# Designing an antibody against an ankyrin repeat protein

The target is an ankyrin repeat domain-containing protein from Gammaproteobacteria. The site spans helices bearing aromatic and acidic side chains, along with neighbouring loops.

Target sequence: MIGHKWKEYGFDRLFDAVLFSPELVPTMIKDEPELLKCENYAGETVLQFFSLEGKLDIVDLLLQCGAVADEWSIYFASEMGHLDVILMLFESGGVPNVRACKNAFMRSNPKKFKAKQMRKLFNSYGYEWRPKSLHEL

Starting antibody Fv: VH: EVQLVQSGAEVKKPGSSVKVSCKASGGTFSSDLYSWVRQAPGQGLEWMGVINIVKSFTNYAQKFQGRVTITADESTSTAYMELSSLRSEDTAVYYCARTKKGIGGGFSWGQGTLVTVSS VL: NFMLTQPHSVSESPGKTVTISCTRSSGKFGFYYVQWYQQRPGSAPTTVIYENNKRPSGVPDRFSGSIDSSSNSASLTISGLKTEDEADYYCQSVDFDDALVVFGGGTKLTVL

Computed backbone of the complex, before any changes:
Amino acid sequence: MIGHKWKEYGFDRLFDAVLFSPELVPTMIKDEPELLKCENYAGETVLQFFSLEGKLDIVDLLLQCGAVADEWSIYFASEMGHLDVILMLFESGGVPNVRACKNAFMRSNPKKFKAKQMRKLFNSYGYEWRPKSLHEL
Amino acid sequence: EVQLVQSGAEVKKPGSSVKVSCKASGGTFSSDLYSWVRQAPGQGLEWMGVINIVKSFTNYAQKFQGRVTITADESTSTAYMELSSLRSEDTAVYYCARTKKGIGGGFSWGQGTLVTVSS
Amino acid sequence: NFMLTQPHSVSESPGKTVTISCTRSSGKFGFYYVQWYQQRPGSAPTTVIYENNKRPSGVPDRFSGSIDSSSNSASLTISGLKTEDEADYYCQSVDFDDALVVFGGGTKLTVL
């Protein structure tokens, strides 16, 4: 069995609710705060899942319900280049592993202007992300 | 296009262990999930477990819990499955399969590795 | 655990249409996607449908997938059947709470 993931359909119930019944989510989490920690079969929470998918409205809903903007959520949003989700996670107090986020994002060989946008976003929150070369300045 | 190349066929005695390798190319190794699936002769597909490499997280089907170990080596882009305490009913073709994390496509399959367990 | 139940075999003539069903045995059919795999004799499986109804590059559009929530089932539909479509077909889904990936028992498609 896996860690926290099976608190009586926990991941599945929250996953279904954020997609199809978002108005119920605040009450569900108030009644069962541990839903935010339930993991799927791959060890990912609902926040981490939708941070990877770039679903800004779902991420916002979860954060407003008390989800923690954890390092993995920021990592997955960074890997996929979801600037809007990363911004929201930072505004919620999330602290990135900057090197991990940079390495994950750069593996996709992003276009230069996208890489500049990511660097500027991290730098604006005080996180050191240096350009690879003078051409990126 | 992702390509998965598995190690060659093996013949094993009951009670021994086997370790099958799966080398990935044409994609980002650590960013995806790697599952192992087996197929006994004339039978269907049976999921054994998965590794989420970046999280160092493994999850095994109940049937194989305690006998299977799934690992990965990022430096060689290779996933491994080790099955211990082999029995004749473990005779099967063993497949590695790669999926994208999140809402993503289905499995990209390796060519399969026949493991025969006989005395 | 839940099971995905498929018919053992289906058959149809070239040029016709066949539908292969995949029914969940207990509980609500998964909240998550269904995948379909084709396996020709002696070969590894290949994906023909992912995320309920999406086709990988190179899979002809005569392959389609659907979900019927009223019957708690998924379907693979193959139109304009060709002899090369003769294969075994497996559905697959996940159950995150039980940490399971589940395959259906497989359906042998014969093209007469």

Every structure and outcome here is a prediction, and none comes from measurement. Antibody residues are marked heavy or light, and numbering runs sequentially along each chain.

## Asparagine in place of light Asp97

What does removing this CDR-L3 charge do? The mutant scores above the starting design and becomes the parent sequence. Aspartate only grazes target Lys5, Trp6 and Glu8, whereas asparagine rests against target Tyr9. Heavy Thr28 also gains contact with target Arg107, and light Ala99 with target Tyr41. A neutral amide may sit more easily near acidic Glu8.

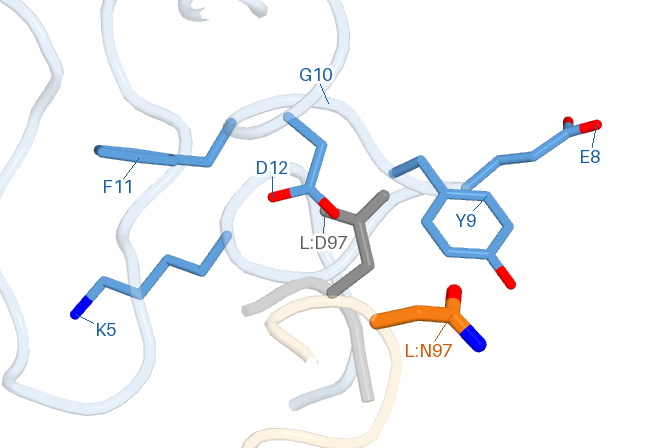
Asparagine (orange) in place of light Asp97 (gray), with target residues including Glu8, Tyr9 and Asp12 in blue. Dashes in these pictures mark polar contacts in a single prediction; the discussion ignores those that don't recur across predictions.

## Tyrosine in place of light Val101

How does a ring fare at this CDR-L3 position? It scores far below the parent sequence, so valine stays. Valine lies against target Tyr41, while the mutant cannot be placed reliably on the target. Crowding is a plausible cause.

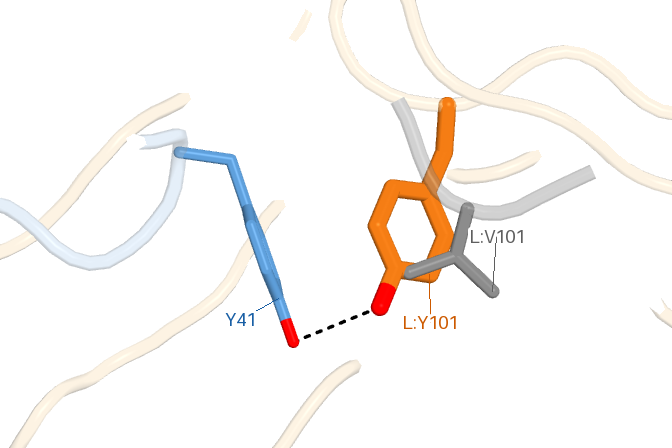
Tyrosine in place of light Val101, with target Tyr41.

## Methionine in place of heavy Gly102

What if this CDR-H3 glycine gains a side chain? The mutant scores far below the parent sequence and is dropped. Glycine skims target Glu44, Phe49, Leu52 and Glu53; with methionine, no dependable binding arrangement emerges. The loop may need glycine's small size or backbone freedom.

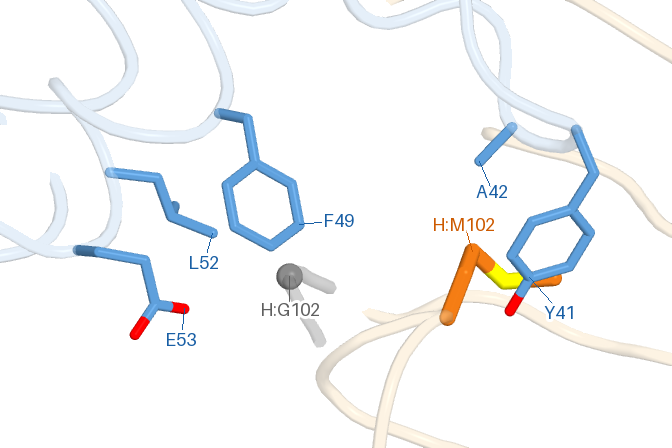
Methionine in place of heavy Gly102, overlaid on the earlier pose with target Phe49, Leu52 and Glu53.

## Glutamate in place of heavy Thr99, lysine in place of light Ala99

What comes of adding charges to CDR-H3 and CDR-L3? Scoring above the parent sequence, this mutant replaces it. Glutamate hydrogen-bonds to target Tyr41, which threonine hardly reaches. Lysine keeps alanine's contact with Tyr41 but loses target Trp6. Heavy Lys101 gains a salt bridge to target Glu44 and contact with Leu52, and light Asn97 meets target Glu8. The new polar bonds may help, but neither mutation can be credited alone.

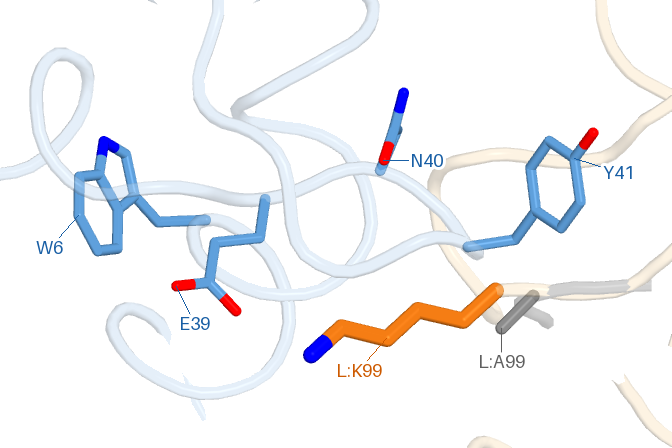
Lysine in place of light Ala99, with target Trp6, Asn40 and Tyr41.

## Leucine in place of heavy Val54

Does an extra carbon matter here in CDR-H2? Leucine scores far below the parent sequence and is not kept. Valine fits against target Trp72, Tyr75 and Phe76, and leucine loses Phe76. Light Asn97 also loses target Glu8, although heavy Lys55 gains packing against target Gly43. This aromatic cluster seems to suit valine's compact shape.

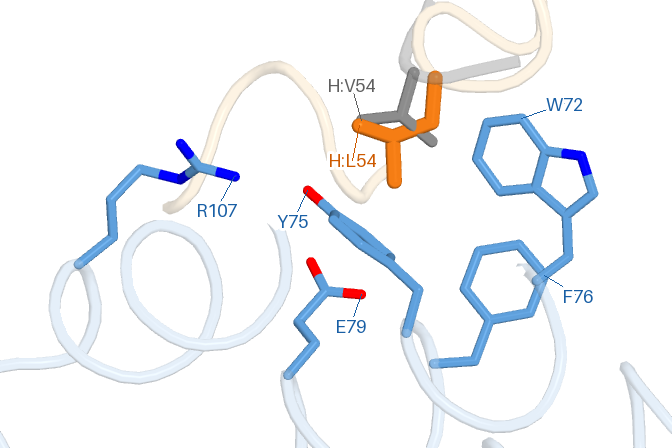
Leucine in place of heavy Val54, with target Trp72, Tyr75 and Phe76.

## Tyrosine in place of heavy Ile103

How does a ring fare in CDR-H3? This mutant scores above the parent sequence and takes over from it. Tyrosine preserves isoleucine's contacts with target Phe49 and Glu53, including the hydrogen bond from its own backbone to Glu53, and also reaches target Phe15 and Phe50. The ring probably covers this aromatic patch more fully.

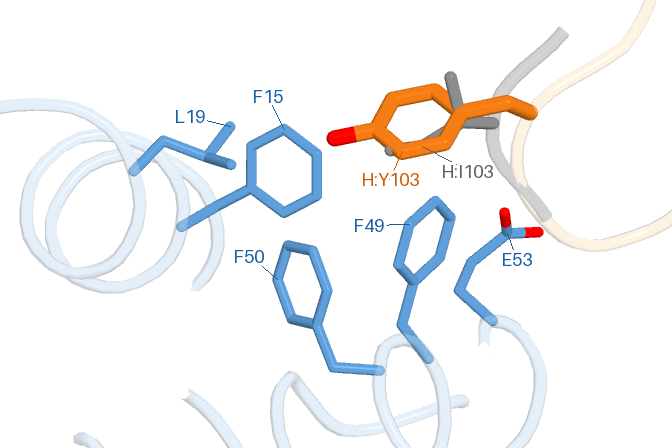
Tyrosine in place of heavy Ile103, with target Phe15, Phe49, Phe50 and Glu53.

## Isoleucine in place of light Phe31

What happens when CDR-L1 gives up a ring? The mutant scores about level with the parent sequence, which stays. Both side chains lean on target Asp16, suggesting that this contact does not require an aromatic residue.

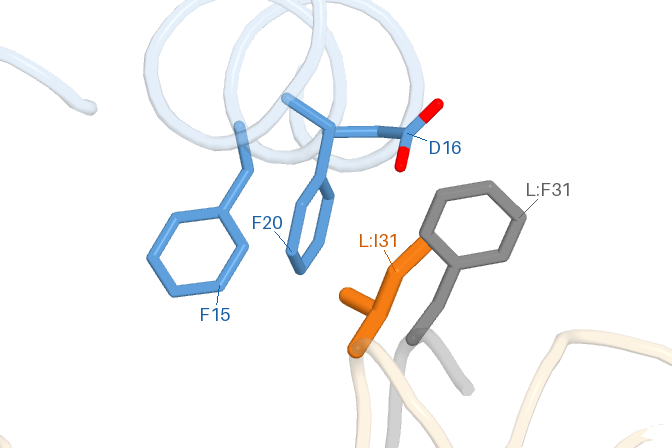
Isoleucine in place of light Phe31, with the old binder overlaid on the new pose and target Phe15, Asp16 and Phe20 drawn.

## Asparagine in place of light Lys99

Does the charge at this CDR-L3 position count? The mutant scores about the same as the parent sequence, and lysine remains. Both residues lie against target Tyr41, and asparagine adds a hydrogen bond to its backbone. The charge appears dispensable, and an extra bond need not bring a gain.

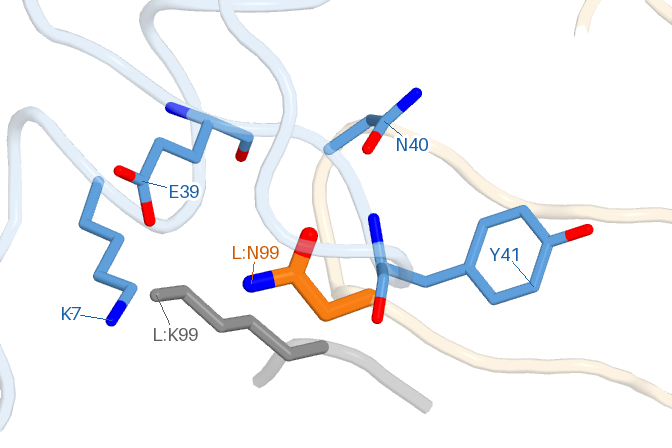
Asparagine in place of light Lys99, with target Glu39, Asn40 and Tyr41.

## Glycine in place of light Ser26, proline in place of light Asp98

What do these CDR-L1 and CDR-L3 mutations do together? They score below the parent sequence and are set aside. Glycine loses serine's faint touch on target Tyr9, and neither aspartate nor proline steadily meets the target. The contacts explain little, though altered loop flexibility may contribute.

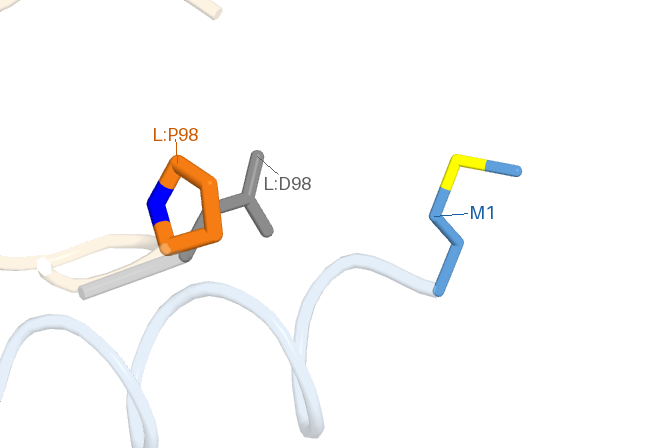
Proline in place of light Asp98, with target Met1.

## Threonine in place of heavy Ser31

What does an added methyl group do in CDR-H1? Threonine scores below the parent sequence, so serine is retained. Serine hydrogen-bonds to target Glu79, whereas threonine merely rests against it. The methyl may turn the hydroxyl away from the carboxylate.

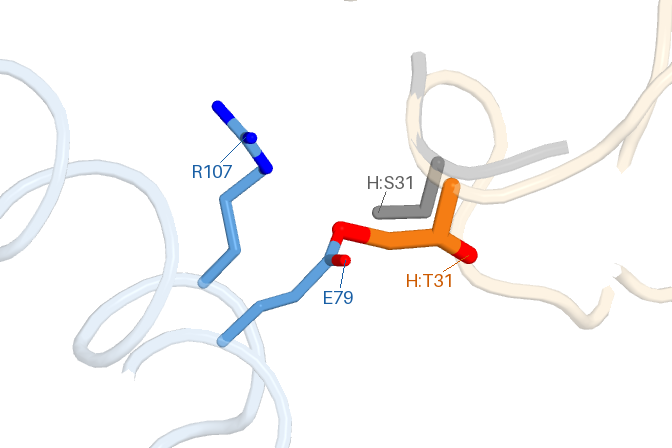
Threonine in place of heavy Ser31, with target Glu79 and Arg107.

## Asparagine in place of heavy Phe57, arginine in place of light Gly30

How do these polar residues fare in CDR-H2 and CDR-L1? The pair scores below the parent sequence and is discarded. Phenylalanine covers target Ala42 and Gly43, which asparagine only brushes. Arginine forms a salt bridge with target Asp16, which glycine scarcely touches, and meets target Phe20.

Elsewhere, heavy Lys101 gains a salt bridge to target Glu79, light Lys99 reaches target Asn40, light Phe96 trades target Asp12 for Phe15, and heavy Val54 loses target Phe76. Lost packing may outweigh the new bridges, but the mutations' effects cannot be separated.

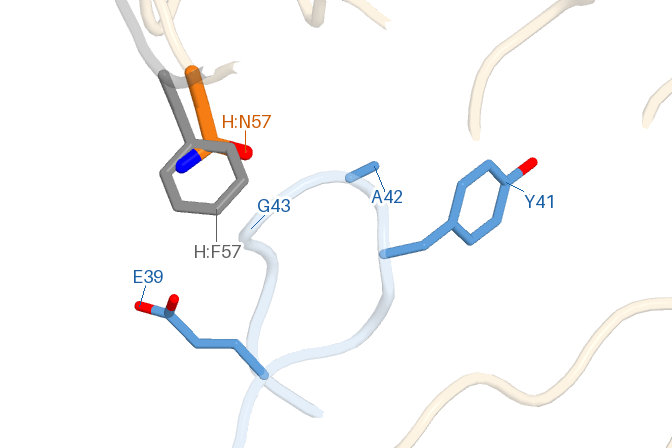
Asparagine in place of heavy Phe57, with target Tyr41, Ala42 and Gly43.

## Tyrosine in place of heavy Glu99, aspartate in place of light Leu100

What if CDR-H3 loses an acid while CDR-L3 gains one? The mutant scores far below the parent sequence, and neither mutation is kept. Glutamate's hydrogen bond and leucine's faint contact, both with target Tyr41, disappear, and neither replacement steadily engages the target. Heavy Lys55 and heavy Lys101 lose target Phe76, and heavy Tyr103 loses target Phe15. Either mutation could be unsettling the wider interface.

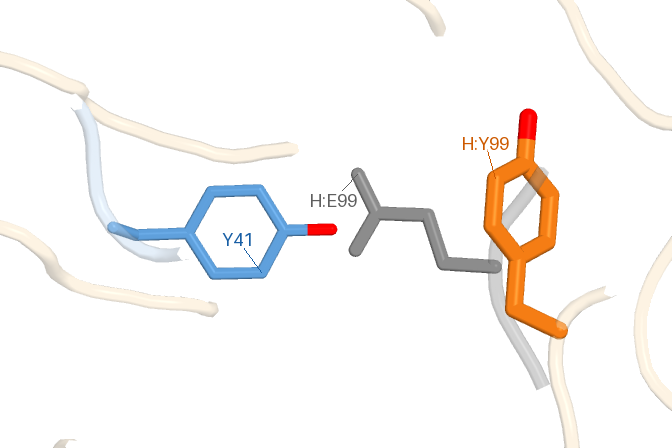
Tyrosine in place of heavy Glu99, with target Tyr41.

## Methionine in place of heavy Asn59, tyrosine in place of light Phe96

Where does this CDR-H2 and CDR-L3 pair land? It scores below the parent sequence, which stands. Methionine loses asparagine's hydrogen bond to the backbone of target Tyr41. Tyrosine keeps phenylalanine's contacts with target Phe11, Asp12, Asn40 and Tyr41, and light Lys99 gains target Asn40. The missing bond is a plausible cause, although neither mutation is tested alone.

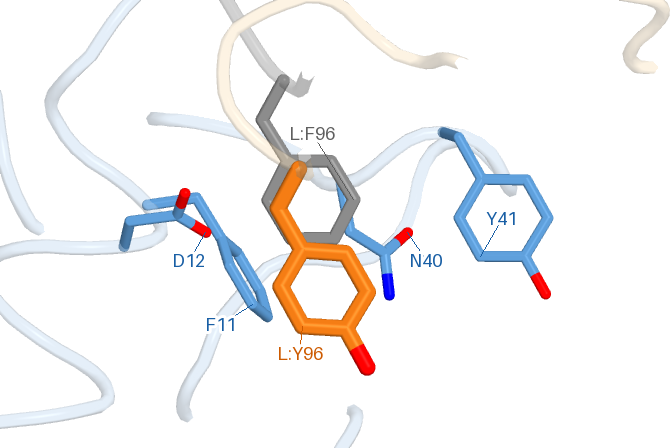
Tyrosine in place of light Phe96, with target Phe11, Asp12, Asn40 and Tyr41.

## Tyrosine in place of heavy Asp32

What does exchanging an acid for a ring do in CDR-H1? The mutant scores roughly even with the parent sequence and is not adopted. Neither residue holds a steady target contact. Heavy Thr28 packs against target Arg107, heavy Ser30 hydrogen-bonds to it, and heavy Lys101 forms a salt bridge with target Glu79. The contacts do not explain why these additions bring no gain.

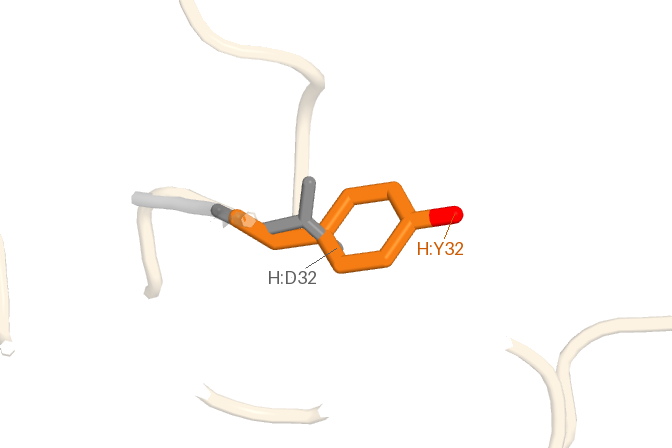
Tyrosine in place of heavy Asp32, with no target residue near enough to draw.

## The resulting design and what the target wants

The best design scores far above the start, and its interface is predicted with confidence. Its new residues are heavy Glu99, heavy Tyr103, light Asn97 and light Lys99.

Final sequence: VH: EVQLVQSGAEVKKPGSSVKVSCKASGGTFSSDLYSWVRQAPGQGLEWMGVINIVKSFTNYAQKFQGRVTITADESTSTAYMELSSLRSEDTAVYYCAREKKGYGGGFSWGQGTLVTVSS VL: NFMLTQPHSVSESPGKTVTISCTRSSGKFGFYYVQWYQQRPGSAPTTVIYENNKRPSGVPDRFSGSIDSSSNSASLTISGLKTEDEADYYCQSVDFNDKLVVFGGGTKLTVL

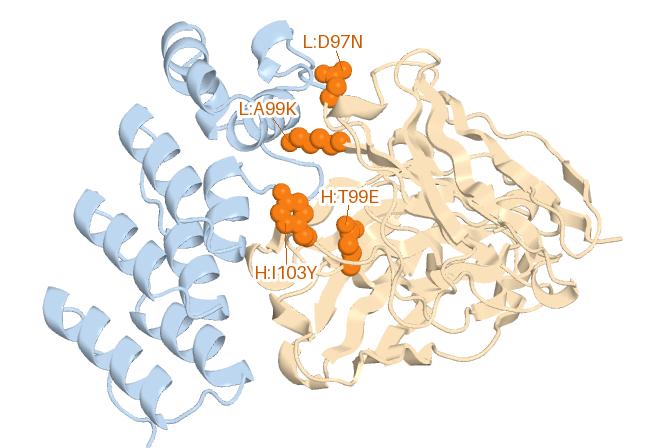
The whole final complex, with the target pale blue, the binder pale orange and the side chains that differ from the start as orange spheres.

The predictions favor a close fit around the target loop bearing Tyr41. That residue takes hydrogen bonds from heavy Glu99 and heavy Asn59, and packing from aromatic light Phe96 and small light Val101. Heavy Phe57 covers the adjoining stretch, while heavy Asn52 and heavy Lys55 bond to its backbone.

On the helices, they favor a ring at heavy 103 for the target's phenylalanine patch, compact valine at heavy 54 for the cluster around target Phe76, and serine at heavy 31 for target Glu79. A neutral amide is preferred to an acid at light 97, while light 31 accepts isoleucine and light 99 accepts asparagine.

The predictions argue against adding bulk at heavy Gly102, heavy Val54 or light Val101, and against combinations that give up packing or hydrogen bonds along the target's Tyr41 loop.